Researcher: Which surface does the binder cover? The target is a DnaJ C-terminal domain-containing chaperone protein from Mycobacteriales.

Target sequence: MKWGPGGGHPGDLYVEIVEQQHDVFVRDGEDLHCTIRVPMVDAALGTTVTVDTIIDGPKEITIEPGTQPGHVAVLRGHGMPKLRSGVRGDVHAHLEVVIPSRLDHKQSKLLKEFKLLRDRDEAEVVSTASQNSGGLFSRLREAFSGR

Starting minibinder: GSEPALTIEVEVDGEEPIEYEIENREELADDDAIERRARRLARLIERALDRNGSDSVRLIITVNLSKLNLNVWRFIDLLIERMRELLRRRRRRQ

In silico complex, binder last:
């Protein structure tokens, strides 16, 4: 029993919020995280993706032409509201670019024609920026001769 | 799918838990609906506190995020605020 004379403590209110897991979003405080999988052609040409946000319903994200894998699109203010204040977190949509695993004959022909139009697009070996271990100099020297 | 948007279990010493549900978010379509339901539940809780001479309440609120919207969240917030006000008033009356 929590109480005091005249100017005592508030009555005991215990609140536990249990959230059922969402199929799309992972919660980090008021922020929400999801993954959007965009076909490679759409990432190259640009597209619009609709994200069905929890609180505000459908919102559009514009994927600019040439957007790279690992890009994070942010829907500011469309995360969860904080209790009392109502201050909103954001939605973080993490971009994955999908490469077709199978191509039919026509699709393969079109990609070969596209490749011929792409001057100087070649595979390149480069250093991993996050690595500080031994071997970094060897990888840099090899990449330096090519690009 | 078939699970309610919101389930609230209210625990007051001396009574079996009160269970309250909002099946669909459309039940909370406007501010009047939100206020009516929060007031109704707060009154049920107040009567339970009076019957048992208790000033303590435990709310276990289960939220189905797939059926949530701003109005369901606002209902939760309003209910919590009304419960805080209720418990403050009860202590002052003593």
């Amino acid at each position: 029993m929590k109480w005091g004379p005249g100017g005592g403590h508030p009555g005991d209110l215990y609140v536990e919020i249990v959230e059922q897991q969402h199929d799309v979003f992972v919660r980090d405080g008021e922020d929400l995280h999801c993954t959007i999988r965009v076909p490679m052609v759409d990432a190259a040409l640009g597209t619009t993706v609709t994200v069905d946000t929890i609180i505000d319903g459908p919102k559009e994200i514009t994927i600019e032409p040439g957007t790279q894998p690992g890009h994070v699109a942010v829907l500011r203010g469309h995360g969860m509201p904080k209790l009392r204040s109502g201050v909103r977190g954001d939605v973080h949509a993490h971009l994955e670019v999908v490469i077709p695993s199978r191509l039919d004959h026509k699709q393969s022909k079109l990609l070969k024609e596209f490749k011929l139009l792409r001057d100087r697009d070649e595979a390149e070996v480069v250093s991993t920026a996050s690595q500080n271990s031994g071997g970094l100099f060897s990888r840099l020297r090899e990449a330096f001769s090519g690009r | 799918g078939s699970e309610p948007a919101l389930t609230i279990e209210v625990e007051v010493d001396g009574e079996e838990p009160i269970e309250y549900e909002i099946e669909n978010r459309e039940e909370l379509a406007d501010d009047d609906a939100i206020e009516r339901r929060a007031r109704r539940l707060a009154r049920l809780i107040e009567r339970a506190l009076d019957r048992n001479g208790s000033d303590s309440v435990r709310l276990i609120i289960t939220v189905n995020l797939s059926k949530l919207n701003l109005n369901v969240w606002r209902f939760i917030d309003l209910l919590i605020e009304r419960m805080r006000e209720l418990l403050r008033r009860r202590r002052r009356r003593q």

Modeller: It covers an exposed strand edge and nearby loops. The binder's third strand pairs with target Tyr14 to Val18, while its second helix lies against target Leu13 and the stretch from Met80 to Arg84. All structures here are computed, and each mutation's effect is inferred from those predictions rather than measured.

Researcher: What about W73Y, R84W and L87H? Binder Trp73 touches target Met80, Pro81 and Leu83, Arg84 faces the target's own Arg84, and Leu87 meets target Gly11 and Leu13.

Modeller: Predicted binding is reduced, so the start remains the running best. Tyr73 adds a hydrogen bond to target Arg27, and Trp84 and His87 both touch target Leu13. Removing the like-charge pairing is not enough in this combination.

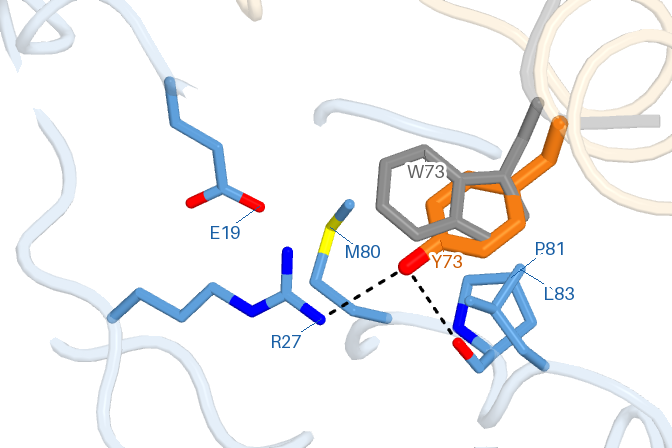
W73Y near target Arg27, Met80, Pro81 and Leu83, with the old side chain gray, the new one orange and target residues blue. The close-ups each come from a single predicted structure, whose polar contacts are dashed; the text goes by what most predictions agree on, which may be fewer bonds.

Researcher: And W73Y alone? Trp73 also hydrogen-bonds to the target's Pro81 backbone.

Modeller: The calculation disfavors it. Tyrosine reaches target Arg27 and Ile55 but loses that bond. The larger indole probably fits this mostly nonpolar patch better.

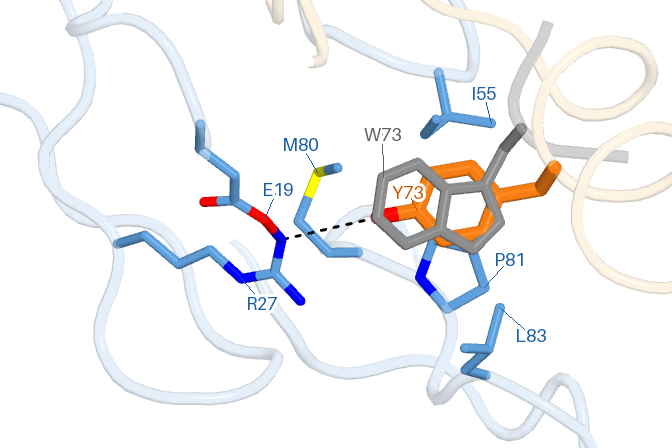
W73Y with target Arg27, Ile55, Met80, Pro81 and Leu83.

Researcher: How do V57P, V63P and L68F fare? Binder Val57 makes backbone bonds with target Asp12 and Tyr14, Val63 with target Val18 and Gln20, and Leu68 touches target Ile54 and Ile55.

Modeller: Predicted binding is improved, making this the running best. Phe68 extends to target Met80, and Pro63 rests against target Ile17. The prolines, lacking an amide hydrogen, give up backbone bonds, though Pro57 still bonds to target Tyr14. Added nonpolar contact may outweigh that loss, but no mutation is isolated.

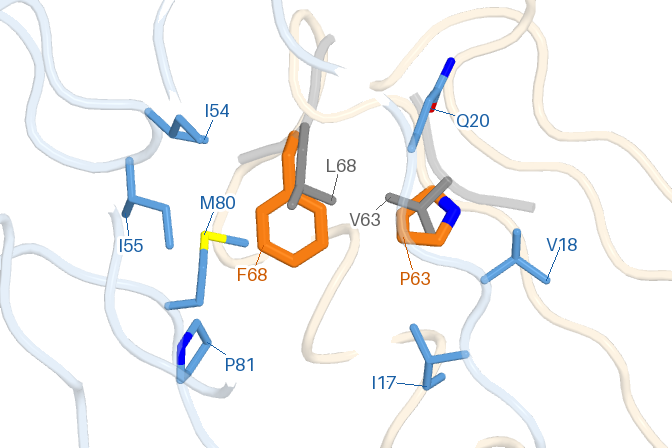
L68F and V63P with target Ile17, Val18, Gln20, Ile54, Ile55 and Met80.

Researcher: What of L6V, S56A, S66N and E81D? Binder Leu6 and Glu81 have no steady contact, Ser56 grazes target His9 to Asp12, and Ser66 grazes target His22.

Modeller: This mutant is favored and becomes the running best. Asn66 hydrogen-bonds to target Gln21, His22 and Asp23, and Asp81 forms a salt bridge with target Arg84. Val6 and Ala56 make little or no contact. The new polar pairings plausibly explain the gain.

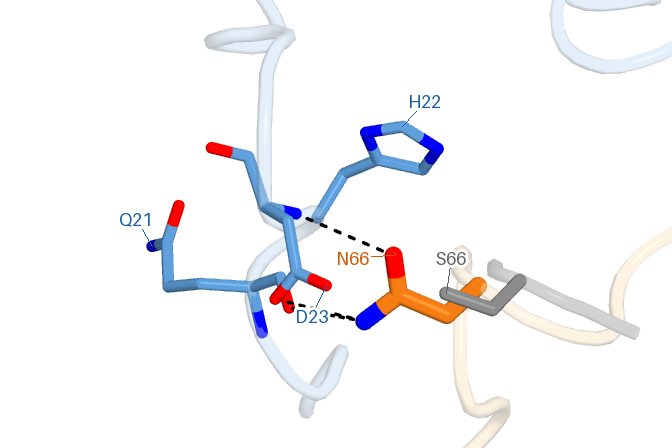
S66N with target Gln21, His22 and Asp23.

Researcher: Consider D55H, L59F and D77Y. Binder Asp55 bonds to target Gly11 through the backbone, Leu59 pairs with the target strand and touches its Val15, and Asp77 bonds to the target's Arg84 backbone.

Modeller: Predicted binding is much weaker. His55 and Tyr77 lose those bonds, although Tyr77 touches target Leu83 and Arg84. Phe59 keeps the pairing and adds target Leu13. The bulky rings may fit poorly, but the contacts don't explain so large a drop.

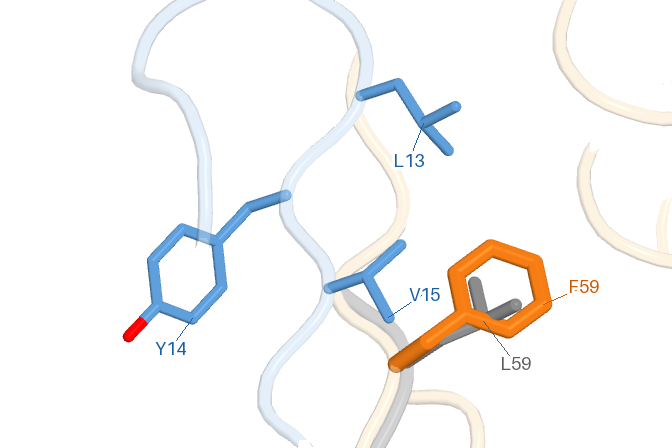
L59F with target Leu13, Tyr14 and Val15.

Researcher: And L87Q, where the binder's leucine touches target Leu13?

Modeller: Predicted binding is essentially unchanged, and Leu87 stays. Glutamine still reaches target Leu13 and bonds to the target's Gly11 backbone, suggesting that this edge accepts a polar group.

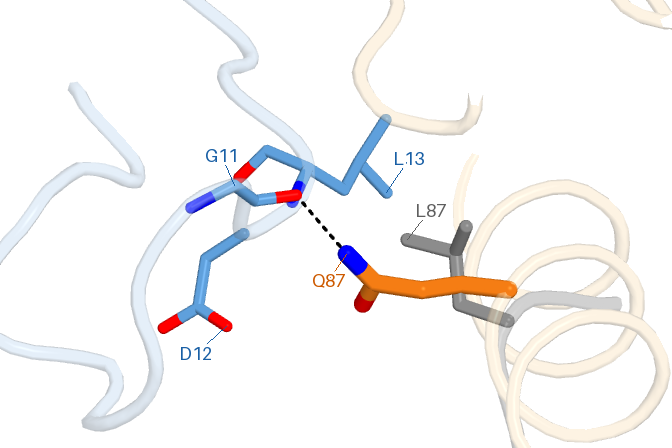
L87Q with target Gly11, Asp12 and Leu13.

Researcher: What happens with P63L, L65Y, D77N and R91E? Binder Pro63 touches target Ile17 and Glu19, and Leu65 target Glu19 and His22. Asp77 and Arg91 bond to the backbone at target Arg84 and Gly11, respectively.

Modeller: The combination is predicted to be damaging. Leu63 regains a backbone bond with target Val18, Tyr65 bonds to target Glu19 and Arg27, and Asn77 bonds to target Arg84. However, Glu91 loses contact and binder Asn66 loses part of its hold on target Gln21 and His22, which may matter more.

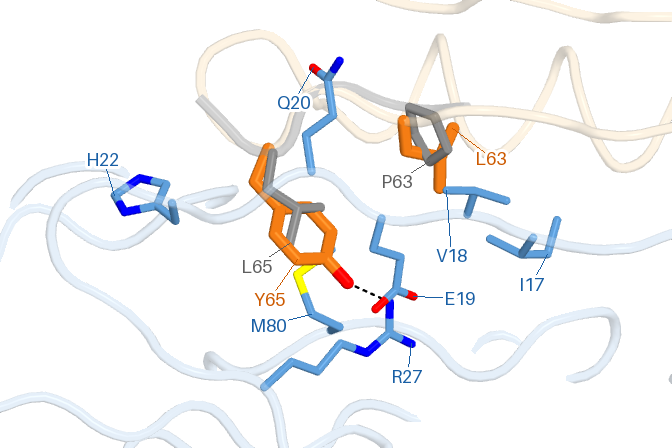
L65Y and P63L with target Ile17, Val18, Glu19, His22 and Arg27.

Researcher: What about F68E? The binder's ring sits against target Ile54, Ile55 and Met80.

Modeller: The calculation strongly disfavors it. Glutamate retains only target Met80, and binder Pro63 loses its backbone bond with target Gln20. Placing a charge against this hydrophobic patch is probably costly, as is uncovering the isoleucines.

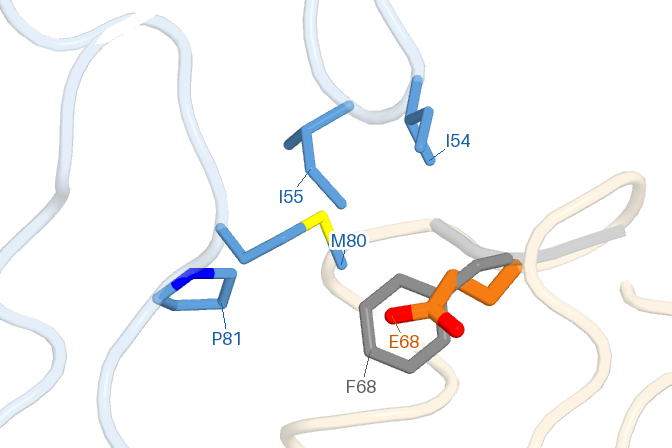
F68E with target Ile54, Ile55 and Met80.

Researcher: Take E3H, P63V, N66T and I80L. Binder Glu3 hydrogen-bonds to target Gln20, Pro63 touches target Ile17 and Glu19, Asn66 holds target Gln21 to Asp23, and Ile80 touches target Val15.

Modeller: Predicted binding is weaker. His3 touches target Gln20 without bonding, Val63 trades side-chain contact for a backbone bond with target Val18, and Leu80 keeps target Val15. Thr66 only brushes target His22, so the missing asparagine bonds are a likely contributor.

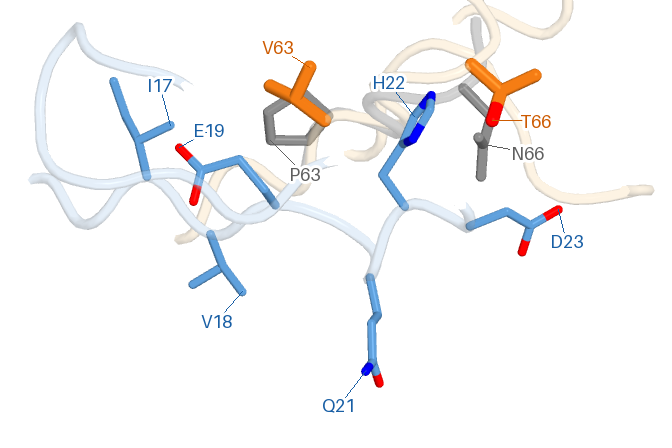
P63V and N66T with target Ile17, Val18, Glu19, Gln21, His22 and Asp23.

Researcher: How about L59I, I61V and F68Y? Binder Leu59 and Ile61 pair with the target strand and touch its Val15, while Phe68 covers target Ile54, Ile55 and Met80.

Modeller: They are predicted to be tolerated, without displacing the running best. The pairing persists, Val61 shifts its contact to target Ile17, and Tyr68 covers the same patch. Similar shapes and chemistry apparently suffice.

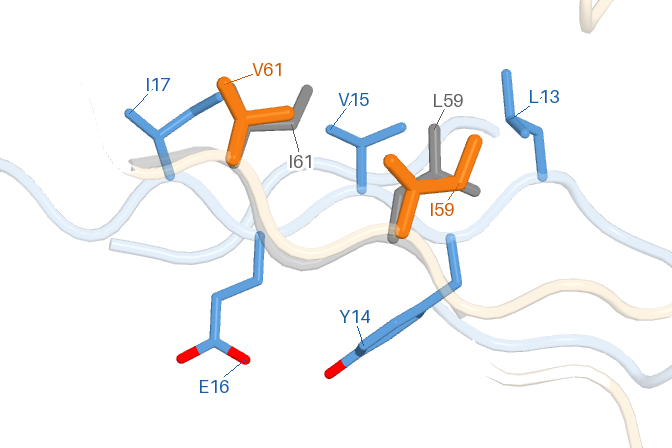
I61V and L59I with target Tyr14, Val15, Glu16 and Ile17.

Researcher: And L65R, F68N, W73E and R84Y? Binder Leu65 touches target Glu19 and His22, Phe68 the isoleucine patch, and Trp73 target Pro81 to Leu83 and Gly86. Binder Arg84 sits near target Arg84.

Modeller: Predicted binding is greatly reduced. No reliable arrangement of the complex emerges, so new contacts cannot be read. Replacing several hydrophobic anchors with polar or charged groups is the likely cause.

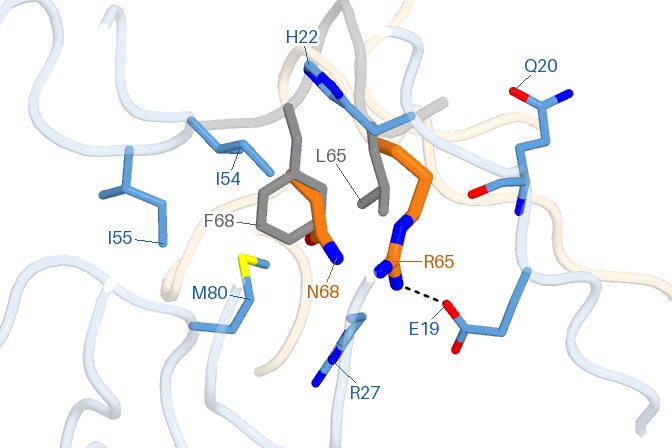
L65R and F68N with target Glu19, His22, Ile54, Ile55 and Met80.

Researcher: What does L59M do? Binder Leu59 touches target Val15 and makes backbone bonds with target Tyr14 and Glu16.

Modeller: Predicted binding is about the same, so leucine stays. Methionine preserves those contacts, presumably because it is similarly nonpolar and the pairing uses main-chain atoms.

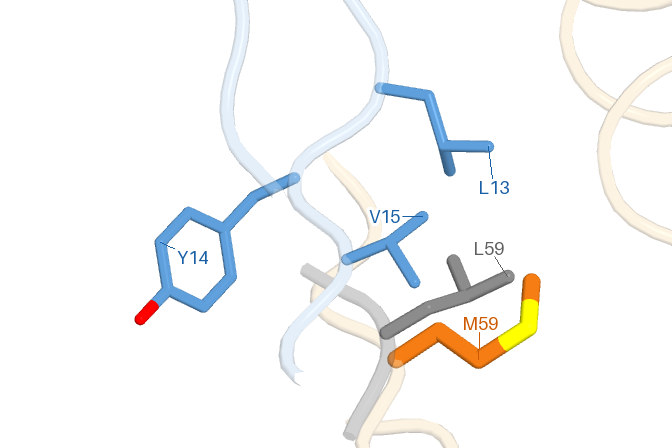
L59M with target Leu13, Tyr14 and Val15.

Researcher: Consider E3Q, P57A, N66K and I80T. Binder Glu3 bonds to target Gln20, Pro57 grazes target Asp12 to Tyr14, Asn66 bonds to target Gln21 to Asp23, and Ile80 touches target Val15.

Modeller: This mutant is disfavored. Gln3 loses contact, Ala57 makes backbone bonds with target Asp12 and Tyr14, and Thr80 still meets target Val15. Lys66 forms a salt bridge with target Asp23, perhaps a poor exchange for asparagine's network, though the other mutations may contribute.

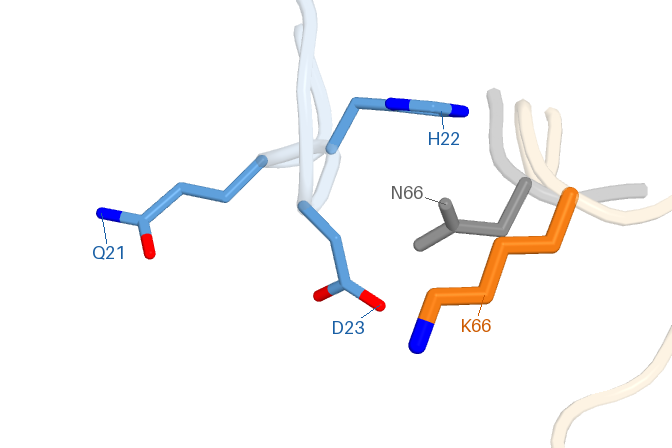
N66K with target Gln21, His22 and Asp23.

Researcher: And D77V? The binder's aspartate hydrogen-bonds to the target's Arg84 backbone.

Modeller: It is predicted to be advantageous and joins the running best. Valine nestles against target Leu83, and binder Trp73 gains a bond to that residue's backbone. A compact nonpolar group probably suits the leucine better than a charge does, despite the lost bond.

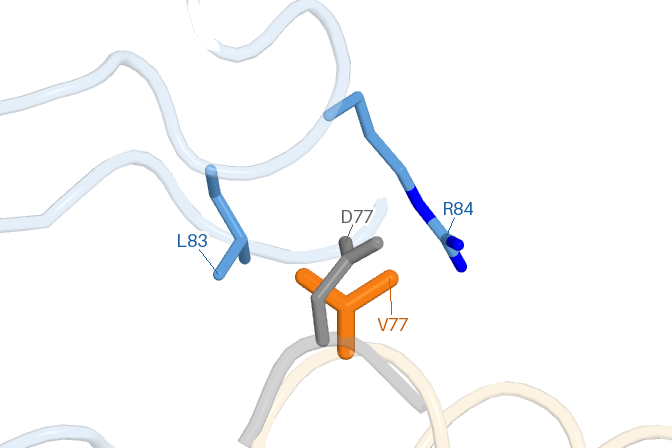
D77V with target Leu83 and Arg84.

Researcher: What of E3Q, N64S, I76N and R91M? Binder Glu3 and Asn64 touch target Gln20, Ile76 grazes target Trp3, Ile17 and Leu83, and Arg91 forms a salt bridge with target Asp12.

Modeller: Predicted binding is reduced. Gln3 keeps its contact, Ser64 nearly loses it, and Asn76 has no steady partner. Met91 trades the salt bridge for contact with target Pro10 and Gly11. These losses may add up, but their shares are unclear.

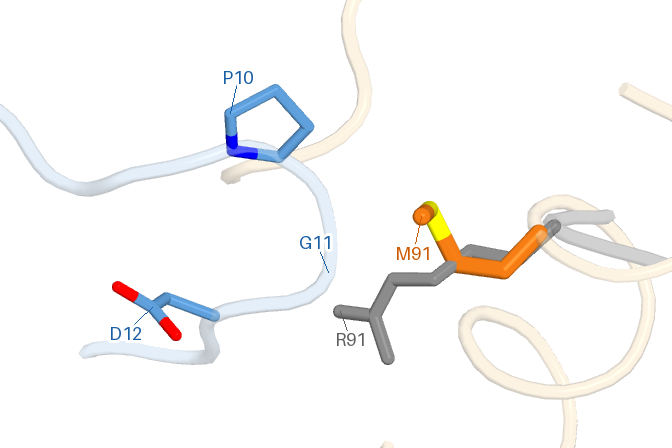
R91M with target Pro10, Gly11 and Asp12.

Researcher: How do L59S, P63M, N66Y and L87W fare? Binder Leu59 touches target Val15, Pro63 target Ile17 and Glu19, Asn66 target Gln21 to Asp23, and Leu87 target Asp12 and Leu13.

Modeller: They are predicted to be severely damaging, leaving no dependable pose to inspect. Serine may cover target Val15 poorly, and tyrosine is unlikely to reproduce asparagine's bonds.

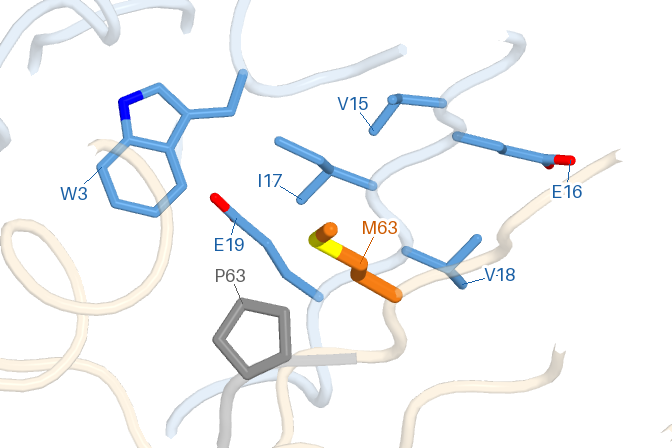
P63M laid onto the earlier design's pose, with target Trp3, Ile17, Val18 and Glu19.

Researcher: And A56H, L59R, I61L and N66R? Binder Ala56 has no steady contact, Leu59 and Ile61 pair with the target strand beside its Val15, and Asn66 holds target Gln21 to Asp23.

Modeller: Predicted binding is far weaker, and the binder's placement is too uncertain to give contacts. A charge beside target Val15 and the loss of Asn66 are plausible causes, neither isolated.

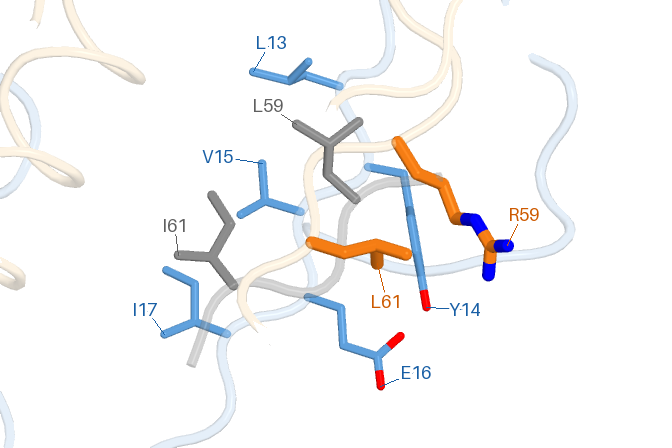
L59R and I61L with target Leu13, Tyr14, Val15, Glu16 and Ile17.

Researcher: Which design comes out best overall?

Modeller: The one carrying L6V, S56A, V57P, V63P, S66N, L68F, D77V and E81D. Its modelled interface is confident, and its predicted binding is much stronger than the start's.

Final sequence: GSEPAVTIEVEVDGEEPIEYEIENREELADDDAIERRARRLARLIERALDRNGSDAPRLIITPNLNKFNLNVWRFIVLLIDRMRELLRRRRRRQ

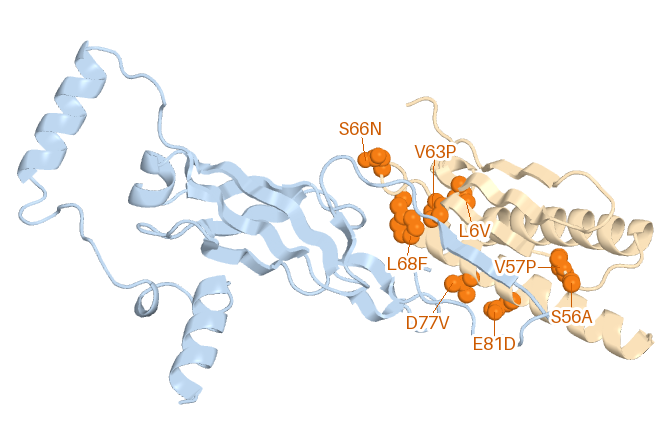
The final complex, with the target pale blue, the binder pale orange and side chains that differ from the start as orange spheres.

Researcher: What does this target want from a binder?

Modeller: The predictions favor a strand paired along target Tyr14 to Gln20, with medium-sized nonpolar side chains at binder positions 59 and 61. They favor an aromatic ring at binder position 68 over target Ile54, Ile55 and Met80, and Trp73 and compact, nonpolar Val77 beside target Leu83. With less certainty, since these changed only in groups, they favor binder Pro63 against target Ile17, Asn66 bonding to target Gln21 to Asp23, and Asp81 and Arg91 opposite target Arg84 and Asp12.

Binder position 87 tolerates glutamine. The calculation disfavors a negative charge at binder position 68, tyrosine in place of Trp73, and combinations that remove Asn66 or make the hydrophobic anchors polar.